# Mutating a nanobody against an Armatimonas ribosomal subunit interface protein

The target is the ribosomal subunit interface protein from Armatimonas, possibly a single domain of it.

Target sequence: MNIQVQGRHLVVSDVLRQHAELVLQRLGRQFPAIRHGHITLTLGRQEHQVDIRVWAEGLDLRSEAHGEDLYAALSRAAGKLERRLQKGNDRNYRFGNHHGQHATLRCPDQRPLARLRPET

Starting nanobody, numbered sequentially like the target: QVQLQESGGGLVQPGGSLRLSCAASGSLEDFNLLGWYRQAPGKQREQVATILWDDKQDYADSVKGRFTISRDNAKNTVYLQMNSLKPEDTAVYYCNAFRLHYGLSVDLSWGQGTQVTVSS

Here is the predicted structure of the unmutated complex.
Amino acid sequence: MNIQVQGRHLVVSDVLRQHAELVLQRLGRQFPAIRHGHITLTLGRQEHQVDIRVWAEGLDLRSEAHGEDLYAALSRAAGKLERRLQKGNDRNYRFGNHHGQHATLRCPDQRPLARLRPET
Amino acid sequence: QVQLQESGGGLVQPGGSLRLSCAASGSLEDFNLLGWYRQAPGKQREQVATILWDDKQDYADSVKGRFTISRDNAKNTVYLQMNSLKPEDTAVYYCNAFRLHYGLSVDLSWGQGTQVTVSS
Repeated sequence: MNIQVQGRHLVVSDVLRQHAELVLQRLGRQFPAIRHGHITLTLGRQEHQVDIRVWAEGLDLRSEAHGEDLYAALSRAAGKLERRLQKGNDRNYRFGNHHGQHATLRCPDQRPLARLRPET
Repeated sequence: QVQLQESGGGLVQPGGSLRLSCAASGSLEDFNLLGWYRQAPGKQREQVATILWDDKQDYADSVKGRFTISRDNAKNTVYLQMNSLKPEDTAVYYCNAFRLHYGLSVDLSWGQGTQVTVSS
């Protein structure tokens, strides 16, 4: 997965860039269909903001979070994406009758043709 | 959160050697990144050497061939062997441990730092 880290109102240090990349790389290991990720770290007066955008074929997901600590905001933003992606996989495993597609990322634009989406 | 304590810093002549140690209060086996960073007066903290979860090592260009990072999991310790020291290596050296928990929660630890001074 290709990862870009951008700062707004801060210079992104080597340390911060490395840590931010590791968070998104963990997400990419869980969801291999993700090809690209972009992290924006924004310093604010009282709290900071982290925006994360990820792309796969036919998939464009975004999250944002705030916090007084950039790492807490980063964890929250990444956790939102993980939960959304995991819900897609959980629904597939729960209602998918154990088809081989359980090993792949399941998003609306990437669902197998023969599969019906069950009610949650 | 693991606690980190650096030791082994000091004053050394150019061309000399030092070995830094970073003792952890707990196991380091689950960490995504273990590393050494340094900060000279008036500069940002910069990477020196890191060990990733898959044992890949990465070094700053300025220290390649001179510095070696290693770890001893049985002793919960990370080492930095510094050879052929130069005045430009003068800095406070920090140990870092970075781990992602369930839900992508960040567990970040820094040591207090150890001073390395290379004086001609």

Nothing here was measured; every structure and every effect on binding is a model's prediction.

## Candidate 1

True or false: Tyr102Glu, in the binder's CDR3, would favor binding relative to the starting design.

Prediction: True, and it becomes the current lead. Neither tyrosine nor glutamate keeps a stable contact with the target, so the interface does not explain the gain.

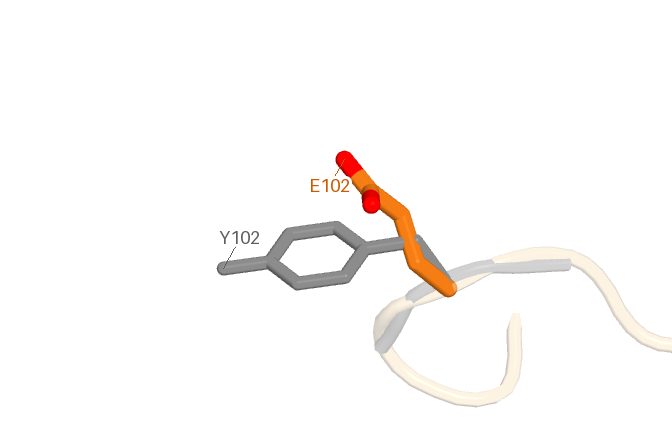
Tyr102Glu has no target residue near enough to draw; close-ups show old side chains in gray, new ones in orange and target residues in blue. In every panel, a dashed line is a polar contact in that particular model; the description keeps to bonds found in a majority of the models.

## Candidate 2

Is Ser105Glu, in CDR3, affinity-enhancing, affinity-reducing or affinity-neutral?

Prediction: Roughly neutral, so the current lead stays. Serine and glutamate both just graze target Ser75, probably leaving the added charge little to interact with.

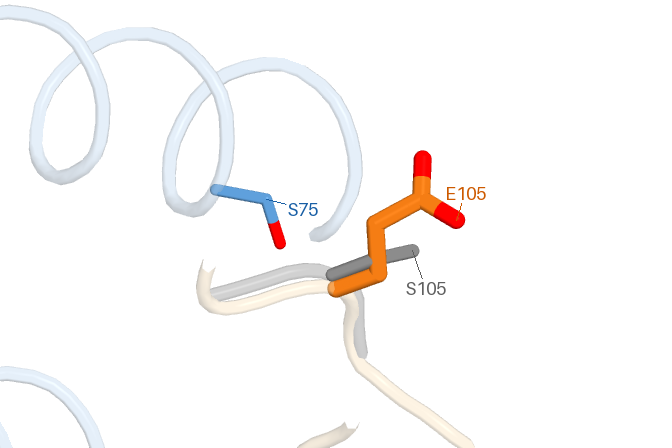
Ser105Glu beside target Ser75.

## Candidate 3

Does Trp53Leu, in CDR2, enhance binding to the target?

Prediction: Yes, and the mutation is kept. Tryptophan rests against target Arg29, whereas the smaller leucine makes no lasting contact. That interaction appears dispensable, though its loss does not explain the improvement.

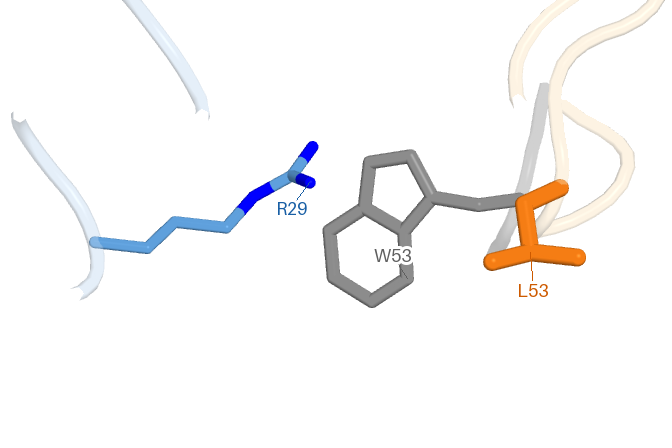
Trp53Leu with target Arg29.

## Candidate 4

Is Leu104Arg, in CDR3, expected to raise or lower affinity?

Prediction: It lowers affinity sharply and is dropped. Leucine lies against target Arg26, Ala78 and Glu82, with a backbone hydrogen bond to Ser75. The arginine variant cannot be placed reliably on the target. A positive charge may sit poorly on this partly nonpolar surface near Arg26, even with Glu82 close by.

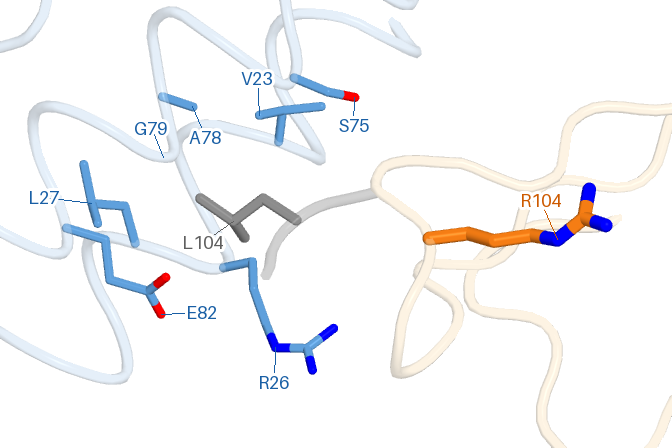
Leu104Arg overlaid on the earlier pose, with target residues including Arg26, Ala78 and Glu82.

## Candidate 5

If built, would a variant with Asn32Ser in CDR1, plus Leu104Trp and Val106Phe in CDR3, outbind the current lead?

Prediction: Most likely yes; all three are carried forward. Trp104 keeps leucine's contacts, adds target Val23, Leu27 and Gly79, packs against Ser75 and hydrogen bonds to Glu82. Phe106 loses valine's backbone bond to Ser75 but spreads from target Tyr71 onto Val23, Leu74 and Ser75.

Position 32 trades glancing contacts with target Arg26 and Arg29 for one with Leu22, and binder His101 gains a backbone bond to Arg26. The larger rings plausibly bury more of the helical face, but no mutation can be credited individually.

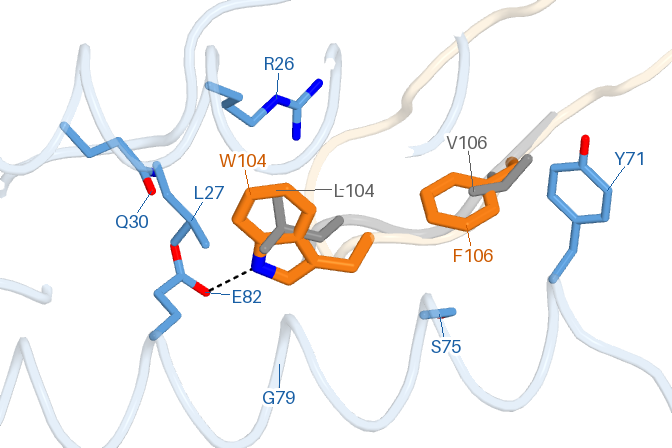
Leu104Trp and Val106Phe among target residues including Arg26, Leu27, Tyr71, Ser75 and Glu82.

## Candidate 6

True or false: Phe106Glu, in CDR3, would favor binding relative to the current lead.

Prediction: False; it strongly disfavors binding and is discarded. Of phenylalanine's partners on the target, glutamate keeps only Tyr71. Binder Trp104 also loses its packing and backbone bond with target Ser75. A carboxylate probably suits the hydrophobic Val23 and Leu74 patch poorly, unsettling the neighboring loop.

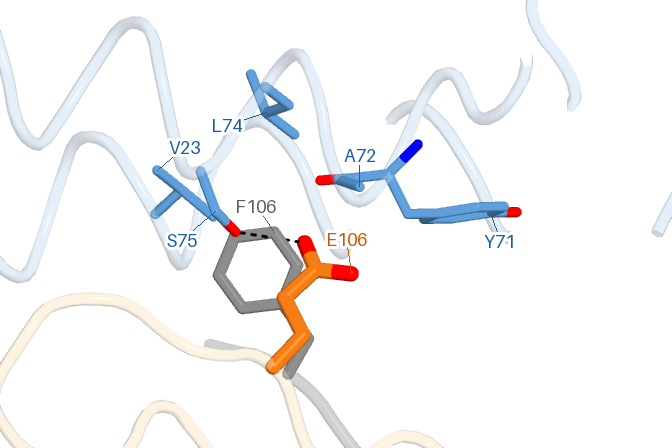
Phe106Glu with target Val23, Tyr71, Ala72, Leu74 and Ser75.

## Candidate 7

Categorise Thr50Asn, in CDR2: affinity-enhancing, affinity-reducing or affinity-neutral?

Prediction: Affinity-reducing, so threonine stays. Threonine only brushes target Gln18, while asparagine hydrogen bonds to it. The contacts do not account for the decline, though a new hydrogen bond need not repay the cost of displacing water.

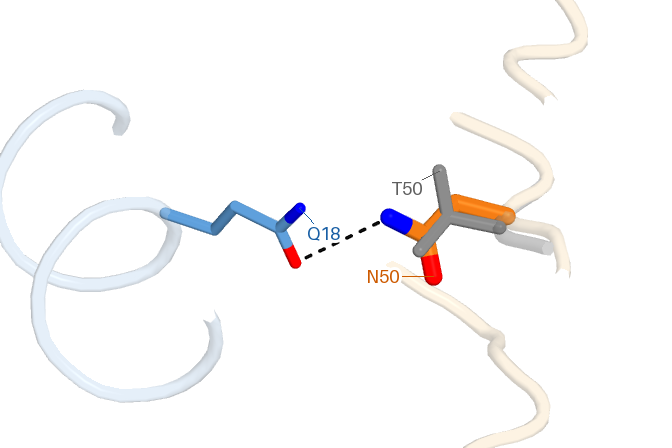
Thr50Asn beside target Gln18.

## Candidate 8

Does Leu52Tyr, in CDR2, strengthen binding?

Prediction: Yes, making this the current lead. Leucine has no persistent contact, but the longer tyrosine reaches target Leu22. Binder Leu33 gains packing against target Gln18, while binder Gln47 loses its hydrogen bond there. Covering more of the nonpolar Leu22 may outweigh that loss.

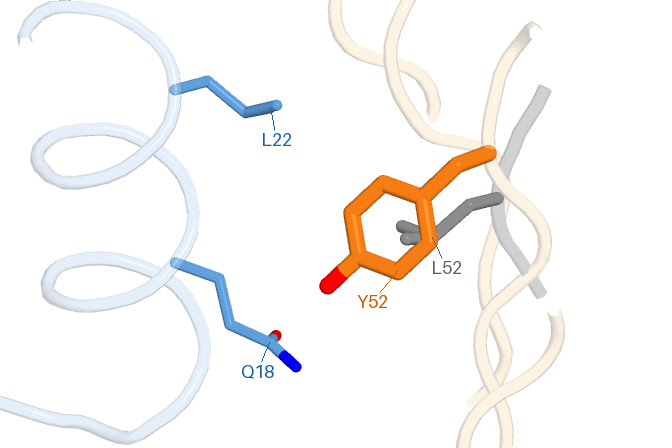
Leu52Tyr with target Gln18 and Leu22.

## Candidate 9

Should Arg99Thr, in CDR3, be expected to enhance or reduce affinity?

Prediction: It reduces affinity and is set aside. Neither residue engages the target consistently. Binder Phe98 loses target Tyr71, although Thr50 gains a hydrogen bond to target Gln18 and Leu100 a backbone bond to target Arg26. These mixed changes offer no clear cause; arginine may help shape the loop.

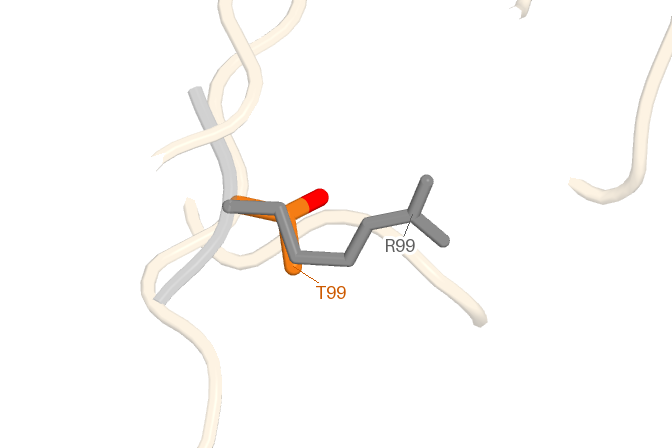
Arg99Thr, with no target residue near enough to draw.

## Candidate 10

Would a variant with Asp55Tyr in CDR2 and Phe98Ile in CDR3 beat the current lead?

Prediction: Most likely yes, and both are retained. Position 55 has no regular target contact before or after. Ile98 keeps phenylalanine's packing on target His19 and Leu22 but gives up Tyr71.

Binder Tyr37 now packs against target Asp14 and hydrogen bonds to the Val15 backbone, and binder Thr50 bonds to Gln18. Meanwhile, binder Asn96 loses its bond to His19, Leu100 leaves Val23, and Phe106 leaves Tyr71. The smaller isoleucine may let the framework settle closer, but the two mutations' effects cannot be separated.

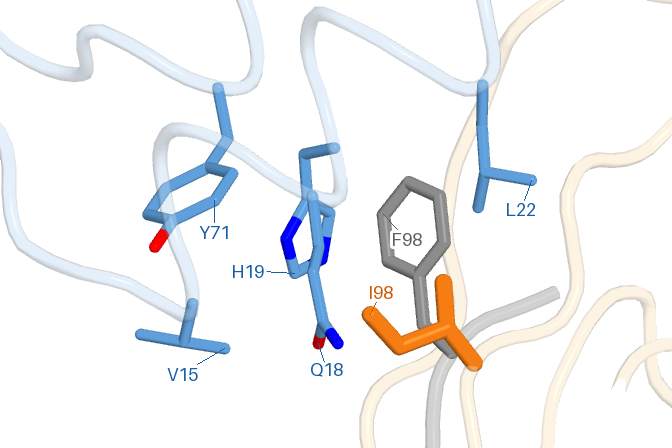
Phe98Ile with target Val15, Gln18, His19, Leu22 and Tyr71.

## Candidate 11

True or false: Ile98Leu, Ser105Glu and Leu108Asn together, all in CDR3, would favor binding over the current lead.

Prediction: False; binding is much weaker, and none is kept. Leu98 adds target Gln18 to isoleucine's contacts, and position 105 still just skims Ser75. Asn108 holds target His19 but loses leucine's contact with Val15. Binder Leu100 regains target Val23, while Tyr37 loses its Val15 backbone bond and Gln18 packing.

Ser105Glu alone was neutral in an earlier design, so suspicion falls on the other two. A polar amide near Val15 is a plausible but unproven cause.

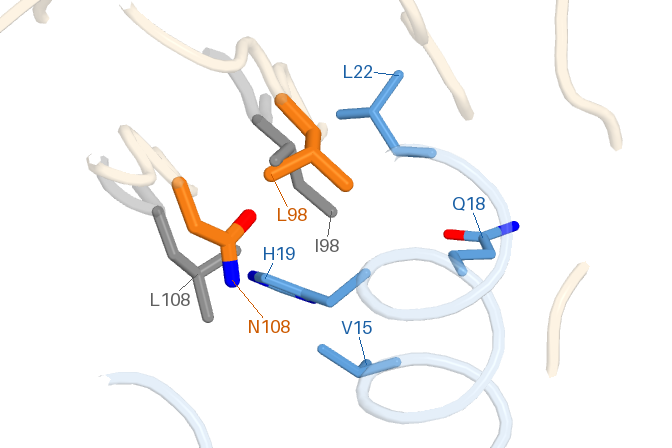
Ile98Leu and Leu108Asn with target Val15, Gln18, His19 and Leu22.

## Candidate 12

Is the CDR3 pair His101Gly and Ser105Asp affinity-enhancing, affinity-reducing or affinity-neutral?

Prediction: Strongly affinity-reducing; the current lead stands. Gly101 preserves histidine's backbone bond to target Arg26, Asp105 grazes Ser75 as serine does, and binder Tyr52 gains target Gln25. The contacts leave the drop unexplained. Glycine could loosen the loop, but neither mutation is tested alone.

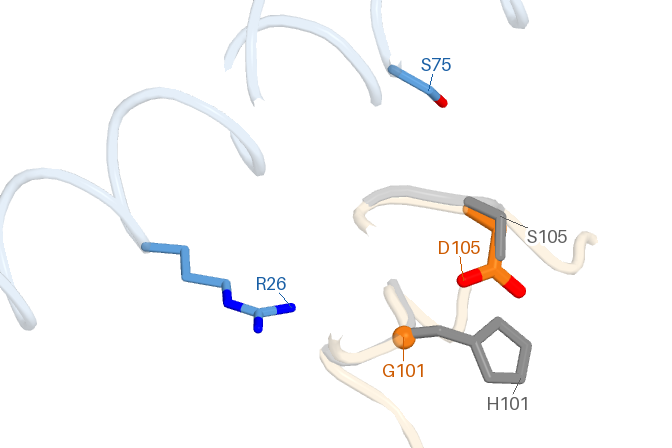
His101Gly and Ser105Asp with target Arg26 and Ser75.

## Candidate 13

Does Leu33Ile, in CDR1, improve binding?

Prediction: No, it weakens binding, and leucine stays. Both isomers pack against target Gln18 and Leu22, but their neighbors' contacts differ. Binder Phe31 gains target Arg26 and Arg29, and Tyr52 bonds to target Glu21. Binder Ser32 loses Leu22, and Tyr37 loses its Val15 backbone bond and Gln18 packing. Isoleucine's branch near the backbone may shift the fit at the framework's expense.

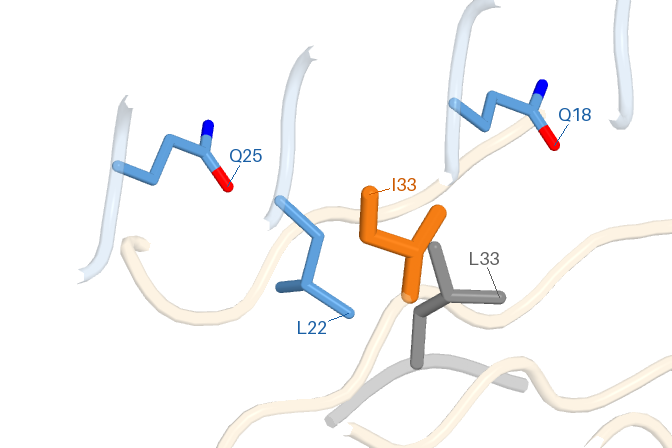
Leu33Ile with target Gln18, Leu22 and Gln25.

## Candidate 14

Is Asn96His, in CDR3, expected to be affinity-enhancing or affinity-reducing?

Prediction: Reducing, so it is not adopted. Asparagine lightly touches target Val15 and Gln18, whereas histidine packs against and hydrogen bonds to target His19. Binder Gln47, Leu100 and Phe106 gain packing on Gln18, Val23 and Tyr71, respectively. However, binder Tyr37 loses its Asp14 contact and Val15 backbone bond, suggesting that the bulkier ring displaces a more valuable interaction.

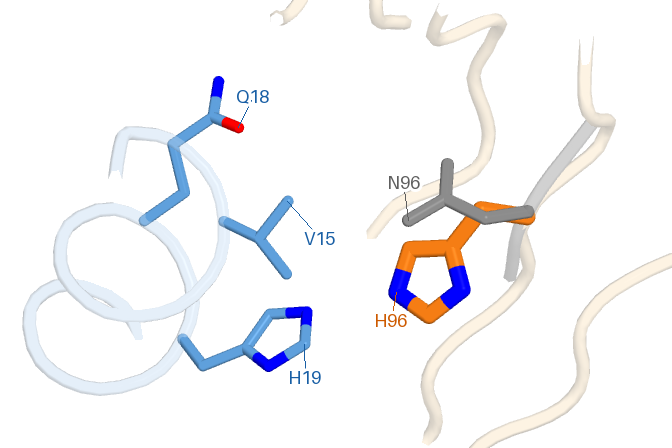
Asn96His with target Val15, Gln18 and His19.

## Candidate 15

Assuming Phe106Lys, in CDR3, were built, would it bind better than the current lead?

Prediction: Probably not; it falls far short and is dropped. Phenylalanine here nestles against target His19, Val23 and Leu74, while the lysine variant has no dependable bound arrangement. With glutamate also faring badly, this site seems to need nonpolar bulk and to resist either charge.

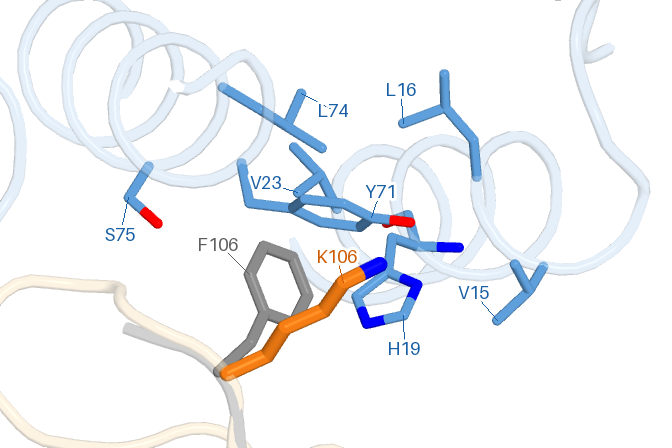
Phe106Lys overlaid on the earlier pose, with target residues including His19, Val23 and Leu74.

## Candidate 16

True or false: Trp104Thr, in CDR3, would favor binding relative to the current lead.

Prediction: False; binding suffers greatly, and tryptophan stays. Tryptophan spans the target from Val23, Arg26 and Leu27 to Ser75, Ala78, Gly79 and Glu82, hydrogen bonding to Ser75 and Glu82. With threonine, no convincing complex emerges. It is probably too small and polar to cover this surface.

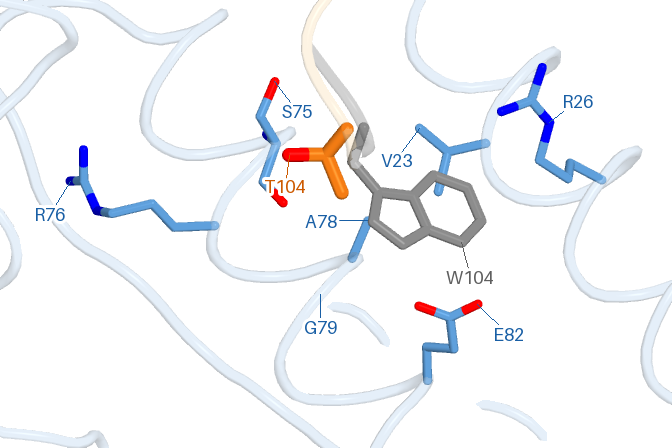
Trp104Thr overlaid on the earlier pose, with target residues including Val23, Arg26, Ser75 and Glu82.

## What the target wants from a binder

The best design is candidate 10, which carries Asn32Ser, Leu52Tyr, Trp53Leu, Asp55Tyr, Phe98Ile, Tyr102Glu, Leu104Trp and Val106Phe. Its interface is modelled with confidence, and it is predicted to bind far better than the starting nanobody.

Its sequence: QVQLQESGGGLVQPGGSLRLSCAASGSLEDFSLLGWYRQAPGKQREQVATIYLDYKQDYADSVKGRFTISRDNAKNTVYLQMNSLKPEDTAVYYCNAIRLHEGWSFDLSWGQGTQVTVSS

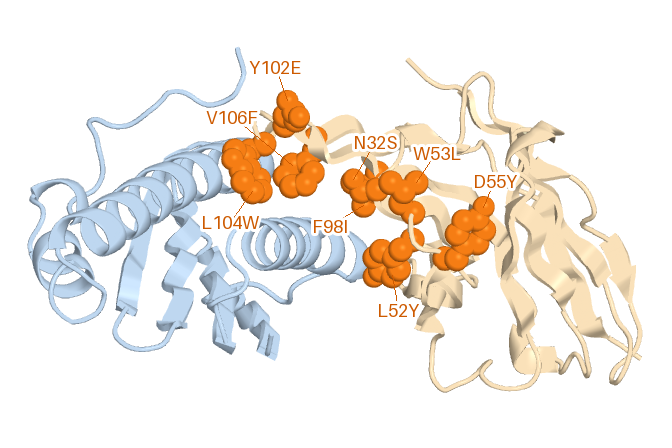
The whole complex, with the target pale blue, the binder pale orange and side chains that differ from the start as orange spheres.

The predictions favor large hydrophobic side chains in CDR3 against the target's helical face. Binder Trp104 covers the stretch from target Val23 and Leu27 to Glu82, and Phe106 meets His19, Val23 and Leu74. Binder Leu33, Ile98, Leu100, Leu108 and Trp110 extend the nonpolar coverage across target Val15, His19 and Leu22. Tyrosine is preferred to leucine at binder position 52, although its Leu22 contact does not persist in the best design.

Polar contacts complete the modelled interface. Binder Tyr37 bonds to target Gln18 and the Asp14 and Val15 backbone, Gln47 to Asp14, and Thr50 to Gln18, while Leu100 and His101 make backbone bonds to Arg26.

The predictions argue against arginine or threonine at binder position 104, either charge at 106, and mutations that loosen Tyr37's hold. They also favor keeping Leu33, Thr50, Asn96 and Arg99, even where a substitute offers an extra hydrogen bond.